Mutating a nanobody against a DjlA domain protein

The target is the co-chaperone DjlA N-terminal domain-containing protein from Leeia.

Target sequence: MKHYALNSPEAMARILAMMIITDADVHPHEIELLDELNIYDVIGISRESFTQVFHDYLGDLSDEMDAEGHVQLVSSARLDEMLDCVTDPKKRLLTAAILLDISKSDHDLSEVEIAVFQHILAHWHITLDDIQSAMSEL

Starting nanobody, numbered sequentially along the chain: QVQLVESGGALVQPGGSLRLSCAASGFRLLLRVMRWYRQAPGKEREWVAGMNMFLGETSYEDSVKGRFTISRDDARNTVYLQMNSLKPEDTAVYYCNVKIAGDYWGQGTQVTVSS

Predicted starting complex, target first:
């Protein structure tokens, strides 16, 4: 796994990239949605750097491929390692809010995507109420 | 429709203070970075300050650091620029900005610092 600084924009971006490819059905519209929402600004990364993070993540998956061409798209060990690179509570909430906003906007969530999202929330000790409260302007 | 409306520009003496307002509508402020720019006569528009609305992190151009403070009022969907210790070189039209798919600007508000 490529190393990113704790709480860096790249550490957050990699989690977003992982979710986009979780069920191996990458929709061009999901990439377009990131552009339309301009999530790059709020996480503090350029579009070019996000694309590089995405590419590097695909490379990391490829390096884990066995001789028969099999790779786990989601591994608890890999996921927990990535999640532990984001330790700041506000950045955890921001990442979770972006993941939820993407999921609500555009597509069928697969059973795998739901399970991964629930795992992220459990690992970070965040509830859906925490995210909704952080998103509320009340 | 995304709209930004600046207000609060005035004529003030050197050393004085002003607070500018940027009232936002048509989008959720929370997942955005809000920015202030300014344009002096005969000069290009320059960035002044920014605020990550979710994280609360602020940043400032060097010449205004310590004198200007960006803040917000979520109930009014408004971002502020508090300007203290004003100098003649701060004279400019001040613009509020947000980037969504592209840049959105307000109409600007004139700040004039002169004796």
């Amino acid at each position: 796994m490529k190393h990113y600084a704790l709480n860096s924009p790249e550490a957050m971006a990699r989690i977003l990239a992982m979710m986009i490819i979780t069920d191996a059905d990458v929709h061009p519209h999901e990439i377009e949605l990131l552009d339309e929402l301009n999530i790059y600004d709020v996480i503090g990364i350029s579009r070019e750097s996000f694309t590089q993070v995405f590419h590097d993540y695909l490379g990391d998956l490829s390096d884990e491929m066995d001789a028969e061409g099999h790779v786990q798209l989601v591994s608890s060990a890999r996921l927990d390692e990535m999640l532990d690179c984001v330790t700041d509570p506000k950045k955890r909430l921001l990442t979770a809010a972006i993941l939820l906003d993407i999921s609500k906007s555009d597509h069928d969530l697969s059973e795998v995507e739901i399970a991964v999202f629930q795992h992220i929330l459990a690992h970070w000790h965040i509830t859906l109420d925490d995210i909704q409260s952080a998103m509320s302007e009340l | 429709q995304v709209q930004l409306v600046e207000s609060g520009g005035a004529l003030v003496q050197p050393g004085g203070s002003l607070r500018l307002s940027c009232a936002a509508s048509g989008f959720r402020l929370l997942l955005r970075v809000m920015r202030w720019y300014r344009q002096a006569p005969g000069k290009e528009r320059e960035w002044v300050a920014g605020m990550n609305m979710f994280l609360g992190e602020t940043s400032y151009e060097d010449s205004v650091k310590g004198r200007f403070t960006i803040s917000r009022d979520d109930a009014r969907n408004t971002v502020y620029l508090q300007m203290n210790s004003l100098k003649p070189e701060d004279t400019a039209v001040y613009y509020c900005n947000v980037k969504i798919a592209g840049d959105y600007w307000g109409q600007g508000t004139q700040v004039t610092v002169s004796s």

Every structure and outcome here reflects how a prediction model sees the interface, and none is a laboratory measurement.

What happens when the nanobody changes Leu31 to Phe, Arg35 to Pro and Ile100 to Phe? The modelled interface deteriorates sharply, and the starting design remains the current lead. The mutant cannot be placed reliably on the target, so its contacts are unknown. Proline cannot keep Arg35's salt bridge to target Asp41 and may distort the nanobody's strand, but no single mutation can be blamed.

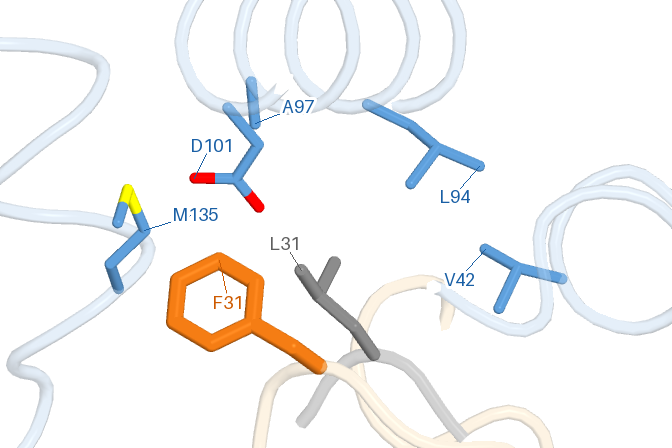
Leu31 to Phe, with the old side chain in gray, the new one in orange, and target Val42, Leu94, Ala97, Asp101 and Met135 in blue. Throughout, dashed lines are the polar contacts of just the one model drawn; the description keeps to bonds found in a majority of the models.

How does Ala101 to Tyr, in CDR3, fare? It underperforms in silico and is dropped. Alanine only grazes target Asp35 and Glu36, whereas tyrosine rests against both. Covering these acidic residues with a large ring may cost more in lost hydration than the contact repays.

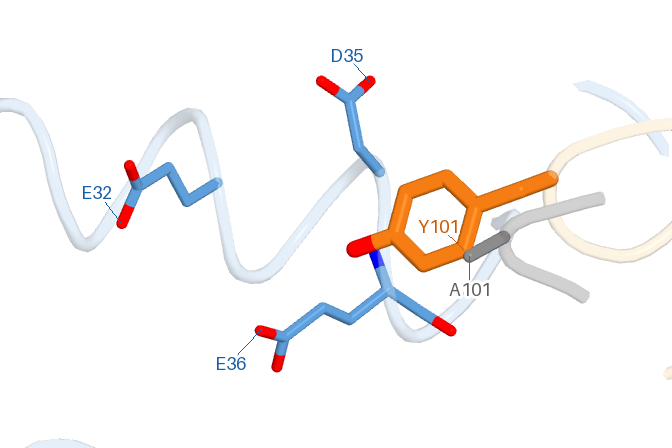
Ala101 to Tyr beside target Glu32, Asp35 and Glu36.

What does Leu31 to Tyr do in CDR1? It is expected to enhance affinity, and this mutant becomes the current lead. Leucine makes only glancing contacts, while tyrosine settles among target Leu37, Ile39, Val42, Leu94, Ala97, Ile98 and Asp101. It hydrogen bonds to Asp101 and the backbone of Ala97 and Ile98, and its own backbone bonds to target Asn38. A ring tipped with a hydroxyl seems well suited to this largely hydrophobic pocket with a few polar partners.

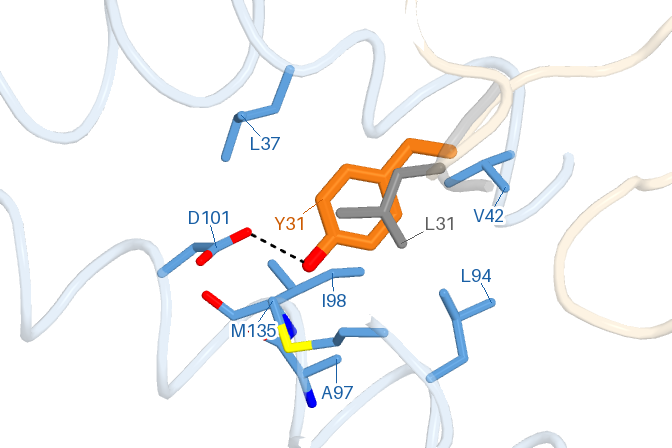
Leu31 to Tyr among target Leu37, Val42, Leu94, Ala97, Ile98 and Asp101.

What follows from changing Ile100 to Thr in CDR3? The modelled interface deteriorates, so isoleucine stays. Ile100 has no consistent target contact in the current lead, and threonine merely brushes target Asn38. Elsewhere, the backbone of binder Leu55 loses a hydrogen bond to target Lys90, but the local contacts do not explain the result.

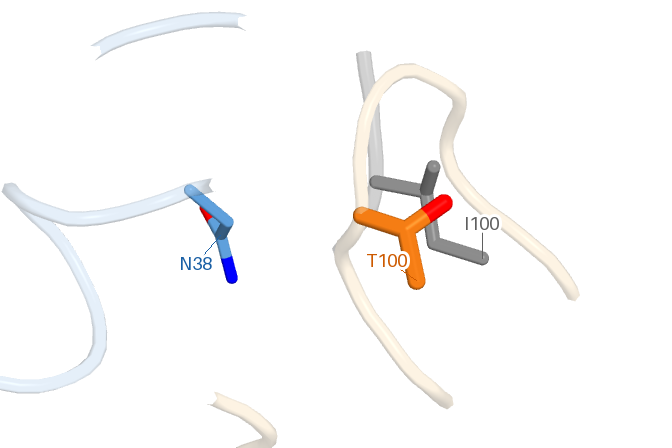
Ile100 to Thr near target Asn38.

What results from making Leu29 to Ser, Leu30 to Ile and Ala101 to Ser together? The mutant outperforms the current lead in silico, and all three mutations are carried forward. Where Leu29 and Ala101 have no lasting contacts, the serines hydrogen bond to the target backbone, Ser29 at Leu37 and Ser101 at Asp35. Ile30 lies against target Met135 and Leu138, as leucine does, and binder Lys99 gains contact with target Asp41. The small hydroxyl side chains plausibly help, though the credit cannot be divided.

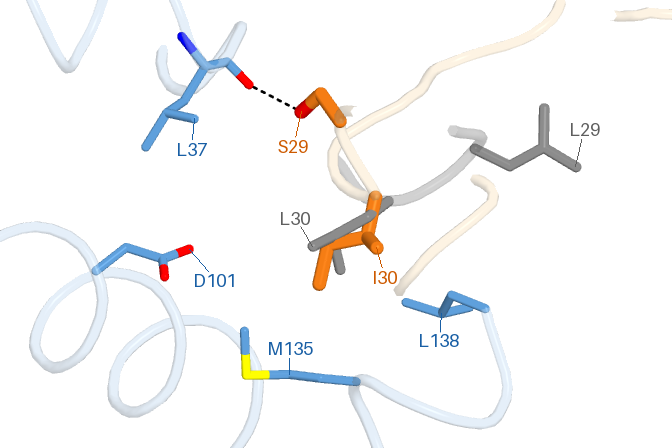
Leu30 to Ile and Leu29 to Ser with target Leu37, Asp101, Met135 and Leu138.

What comes of combining Tyr31 to Leu, Ile100 to Val and Ser101 to Ala? The combination is expected to reduce affinity greatly and is discarded. Leu31 touches target Val42, Ala97 and Met135 but makes none of tyrosine's hydrogen bonds. Val100 hardly reaches target Glu36, and Ala101 trades serine's bond to target Asp35 for one between its backbone and that of Glu36. Losing tyrosine is the likeliest cause, although this mutant does not isolate it.

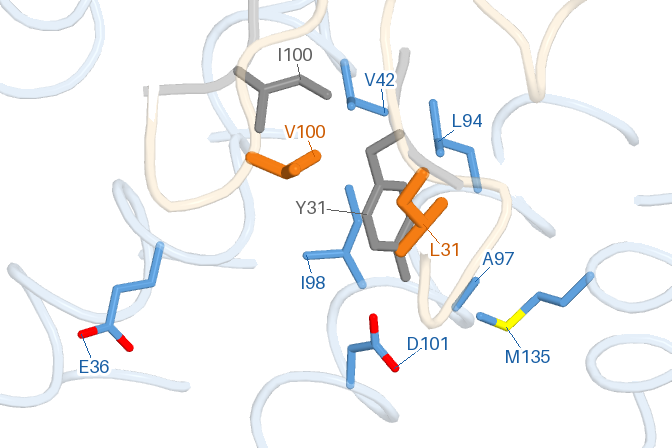
Tyr31 to Leu and Ile100 to Val with target Glu36, Val42, Leu94, Ala97, Asp101 and Met135.

What is the effect of Asn52 to Arg in CDR2? The two designs are about level in silico, and asparagine is retained. Its hydrogen bond to the backbone of target Val42 gives way to one from arginine to the backbone of target Asp41, plus packing against Val42. Elsewhere, binder Val33 and Phe54 gain contacts while Tyr31 and Lys99 give some up, so the changes may cancel.

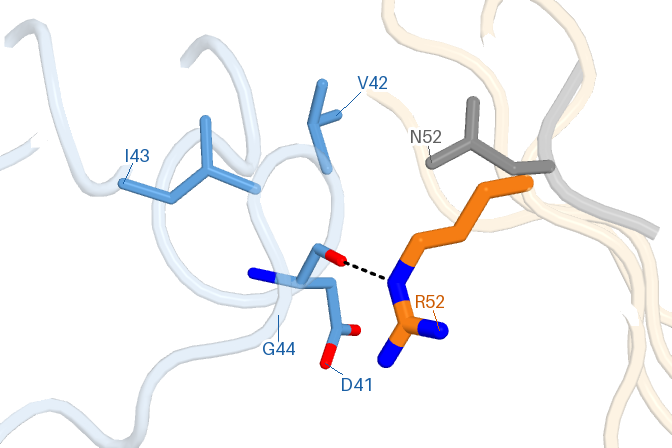
Asn52 to Arg beside target Asp41, Val42, Ile43 and Gly44.

How does the design respond to Tyr31 to His? The modelled interface deteriorates severely, and the current lead stands. Histidine keeps a hydrogen bond to target Asp101 but loses the packing throughout the pocket. Its smaller, more polar ring probably cannot fill that hydrophobic space.

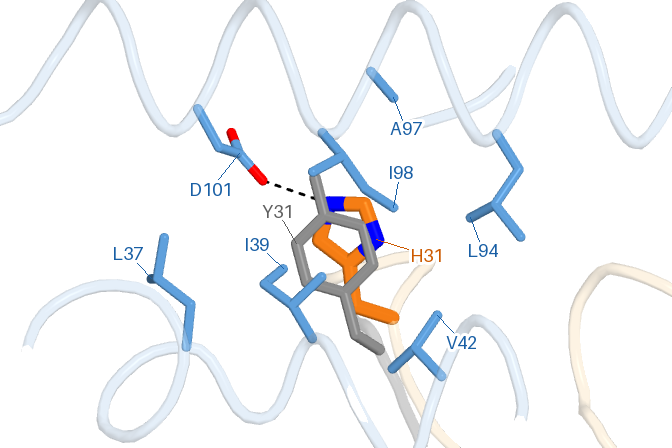
Tyr31 to His among target Leu37, Ile39, Val42, Leu94, Ala97, Ile98 and Asp101.

What about Arg28 to Thr in CDR1? The modelled interface improves, making this mutant the current lead. Neither residue holds a steady contact with the target. Binder Leu55 regains its backbone hydrogen bond to target Lys90, and binder Lys99 loses its contact with target Asp41. An effect on loop shape is possible, but the contacts leave the gain unexplained.

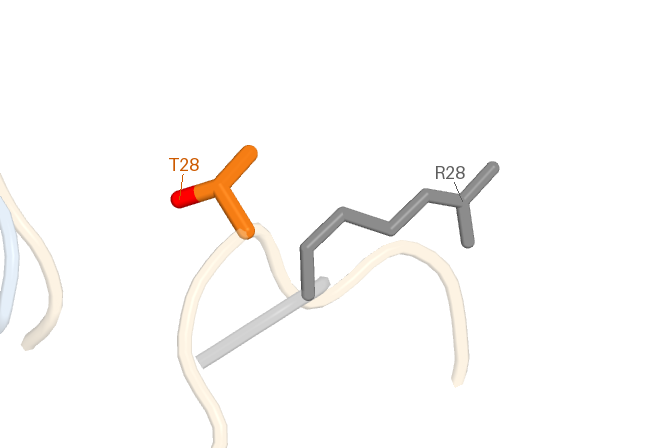
Arg28 to Thr, with no target residue near enough to be drawn.

How does a mutant carrying Tyr31 to Ser, Val33 to Leu and Leu55 to Arg compare? It underperforms by a wide margin in silico and is set aside. No dependable binding arrangement emerges, so the new contacts cannot be read. In the current lead, Tyr31 fills the pocket, Val33 meets target Asp41, and Leu55 lies along target Lys90, Lys91 and Leu94. Serine is probably too small for the pocket, and arginine may be repelled by the lysines, but the effects cannot be separated.

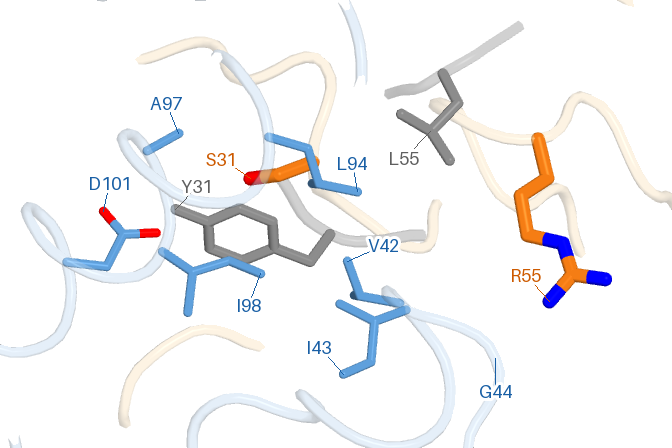
Tyr31 to Ser and Leu55 to Arg with target Val42, Ile43, Gly44, Leu94, Ala97, Ile98 and Asp101.

Where does Ser29 to Lys take the design? This mutation is expected to reduce affinity and is not kept. Lysine forms a salt bridge with target Asp101 but gives up serine's packing against target Leu37 and the hydrogen bond to its backbone. Binder Ile100 also loses contact with target Asn38. A charge pair on a long, flexible side chain may be worth less here than serine's close fit.

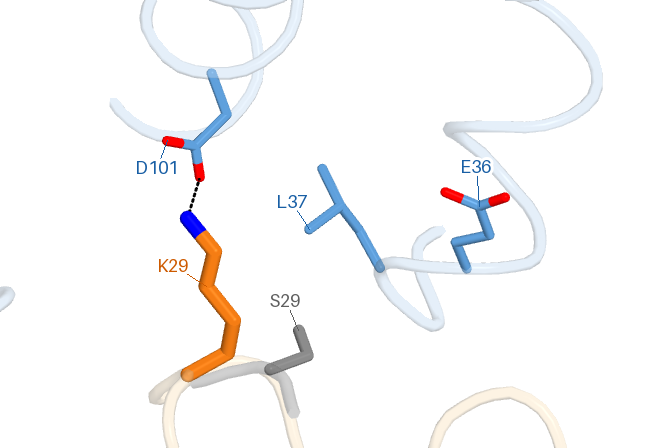
Ser29 to Lys near target Glu36, Leu37 and Asp101.

What happens with Tyr31 to Arg? The modelled interface deteriorates markedly, so tyrosine stays. Arginine makes a salt bridge with target Asp101 and leans on target Met135, but tyrosine's pocket contacts vanish, and binder Ser29 lets go of target Leu37. Matching the aspartate's charge apparently cannot replace filling the hydrophobic space beside it.

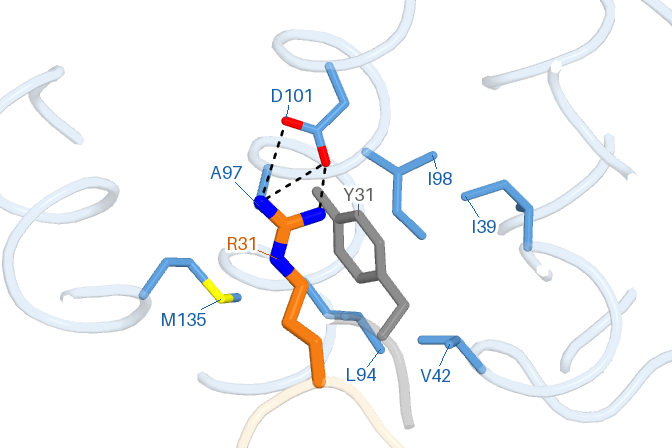
Tyr31 to Arg among target Ile39, Val42, Leu94, Ala97, Ile98, Asp101 and Met135.

How does Phe54 to Leu, in CDR2, turn out? It is expected to reduce affinity substantially, and phenylalanine is retained. The ring spans target Leu93, Leu94, Ala97 and Leu138, whereas leucine reaches only Leu94. Binder Ser29 also loses its hold on target Leu37, and Tyr31 its backbone bond to target Asn38. This patch seems to need a broad side chain as well as a hydrophobic one.

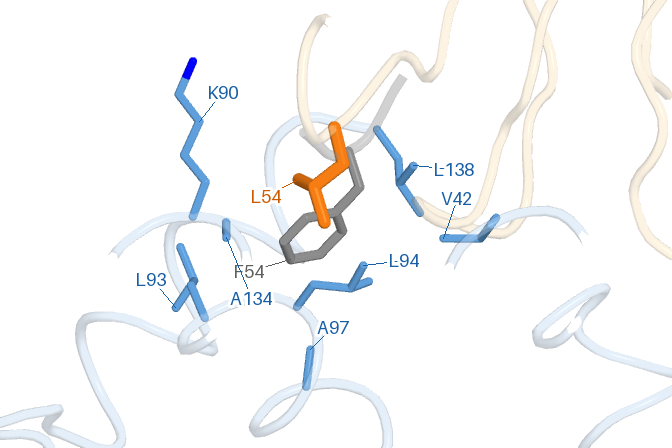
Phe54 to Leu beside target Lys90, Leu93, Leu94, Ala97, Ala134 and Leu138.

What does Tyr31 to Leu do on its own? The mutant heavily underperforms the current lead in silico and is dropped. Leucine rests against just Val42 and Met135 of the target and makes no hydrogen bonds, while binder Ser29 and Phe54 lose touch with target Leu37 and Leu138, respectively. Taken with histidine and arginine, this suggests that the pocket rewards extensive packing and hydrogen bonding together.

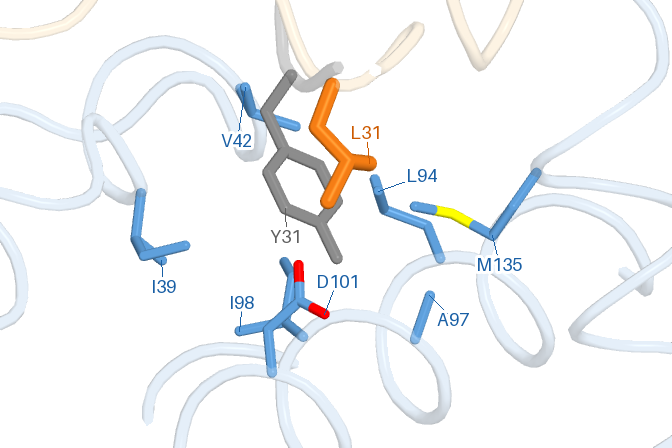
Tyr31 to Leu among target Ile39, Val42, Leu94, Ala97, Ile98, Asp101 and Met135.

What is the joint effect of Ile30 to Leu, Ile100 to Leu and Ser101 to Thr? The modelled interface deteriorates, and none of the three is kept. The leucines preserve the isoleucines' contacts, Leu30 with target Met135 and Leu138 and Leu100 with target Asn38. Threonine only skims target Asp35 and Glu36, lacking the hydrogen bond that serine now makes to the Glu36 backbone, and binder Ser29 and Phe54 lose some packing. The missing bond may matter, though no mutation is isolated.

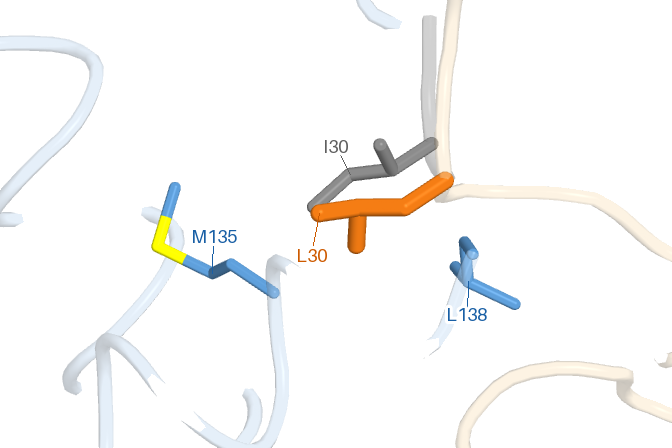
Ile30 to Leu beside target Met135 and Leu138.

The best design overall carries Arg28 to Thr, Leu29 to Ser, Leu30 to Ile, Leu31 to Tyr and Ala101 to Ser. It far outperforms the starting nanobody in silico, and its interface is predicted with confidence.

Final sequence: QVQLVESGGALVQPGGSLRLSCAASGFTSIYRVMRWYRQAPGKEREWVAGMNMFLGETSYEDSVKGRFTISRDDARNTVYLQMNSLKPEDTAVYYCNVKISGDYWGQGTQVTVSS

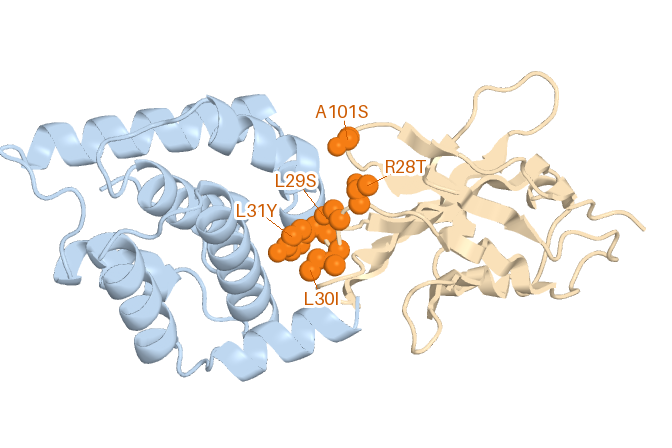
The whole final complex, with the target in pale blue, the nanobody in pale orange and the side chains that differ from the start as orange spheres.

Above all, the predictions favor two aromatic anchors on the binder. Tyr31 fills the pocket around target Val42, Leu94 and Ile98 while hydrogen bonding to target Asp101, and Phe54 covers target Leu93, Leu94, Ala97 and Leu138. Hydrophobic side chains flank them, Ile30 on target Met135 and Leu138, and Leu55 on target Lys90, Lys91 and Leu94. The best design also has serines at 29 and 101 bonding to the target backbone, and salt bridges from Arg35 to target Asp41 and from framework Arg76 to target Glu137. Threonine is favored over arginine at 28 and isoleucine over threonine at 100, for reasons the contacts do not show, while position 52 accepts asparagine or arginine.

The predictions disfavor leucine, histidine or arginine at binder position 31, leucine at 54, lysine at 29 and a bulky tyrosine at 101. At both 29 and 31, they prefer a snug, hydrogen-bonded fit to a new salt bridge with target Asp101.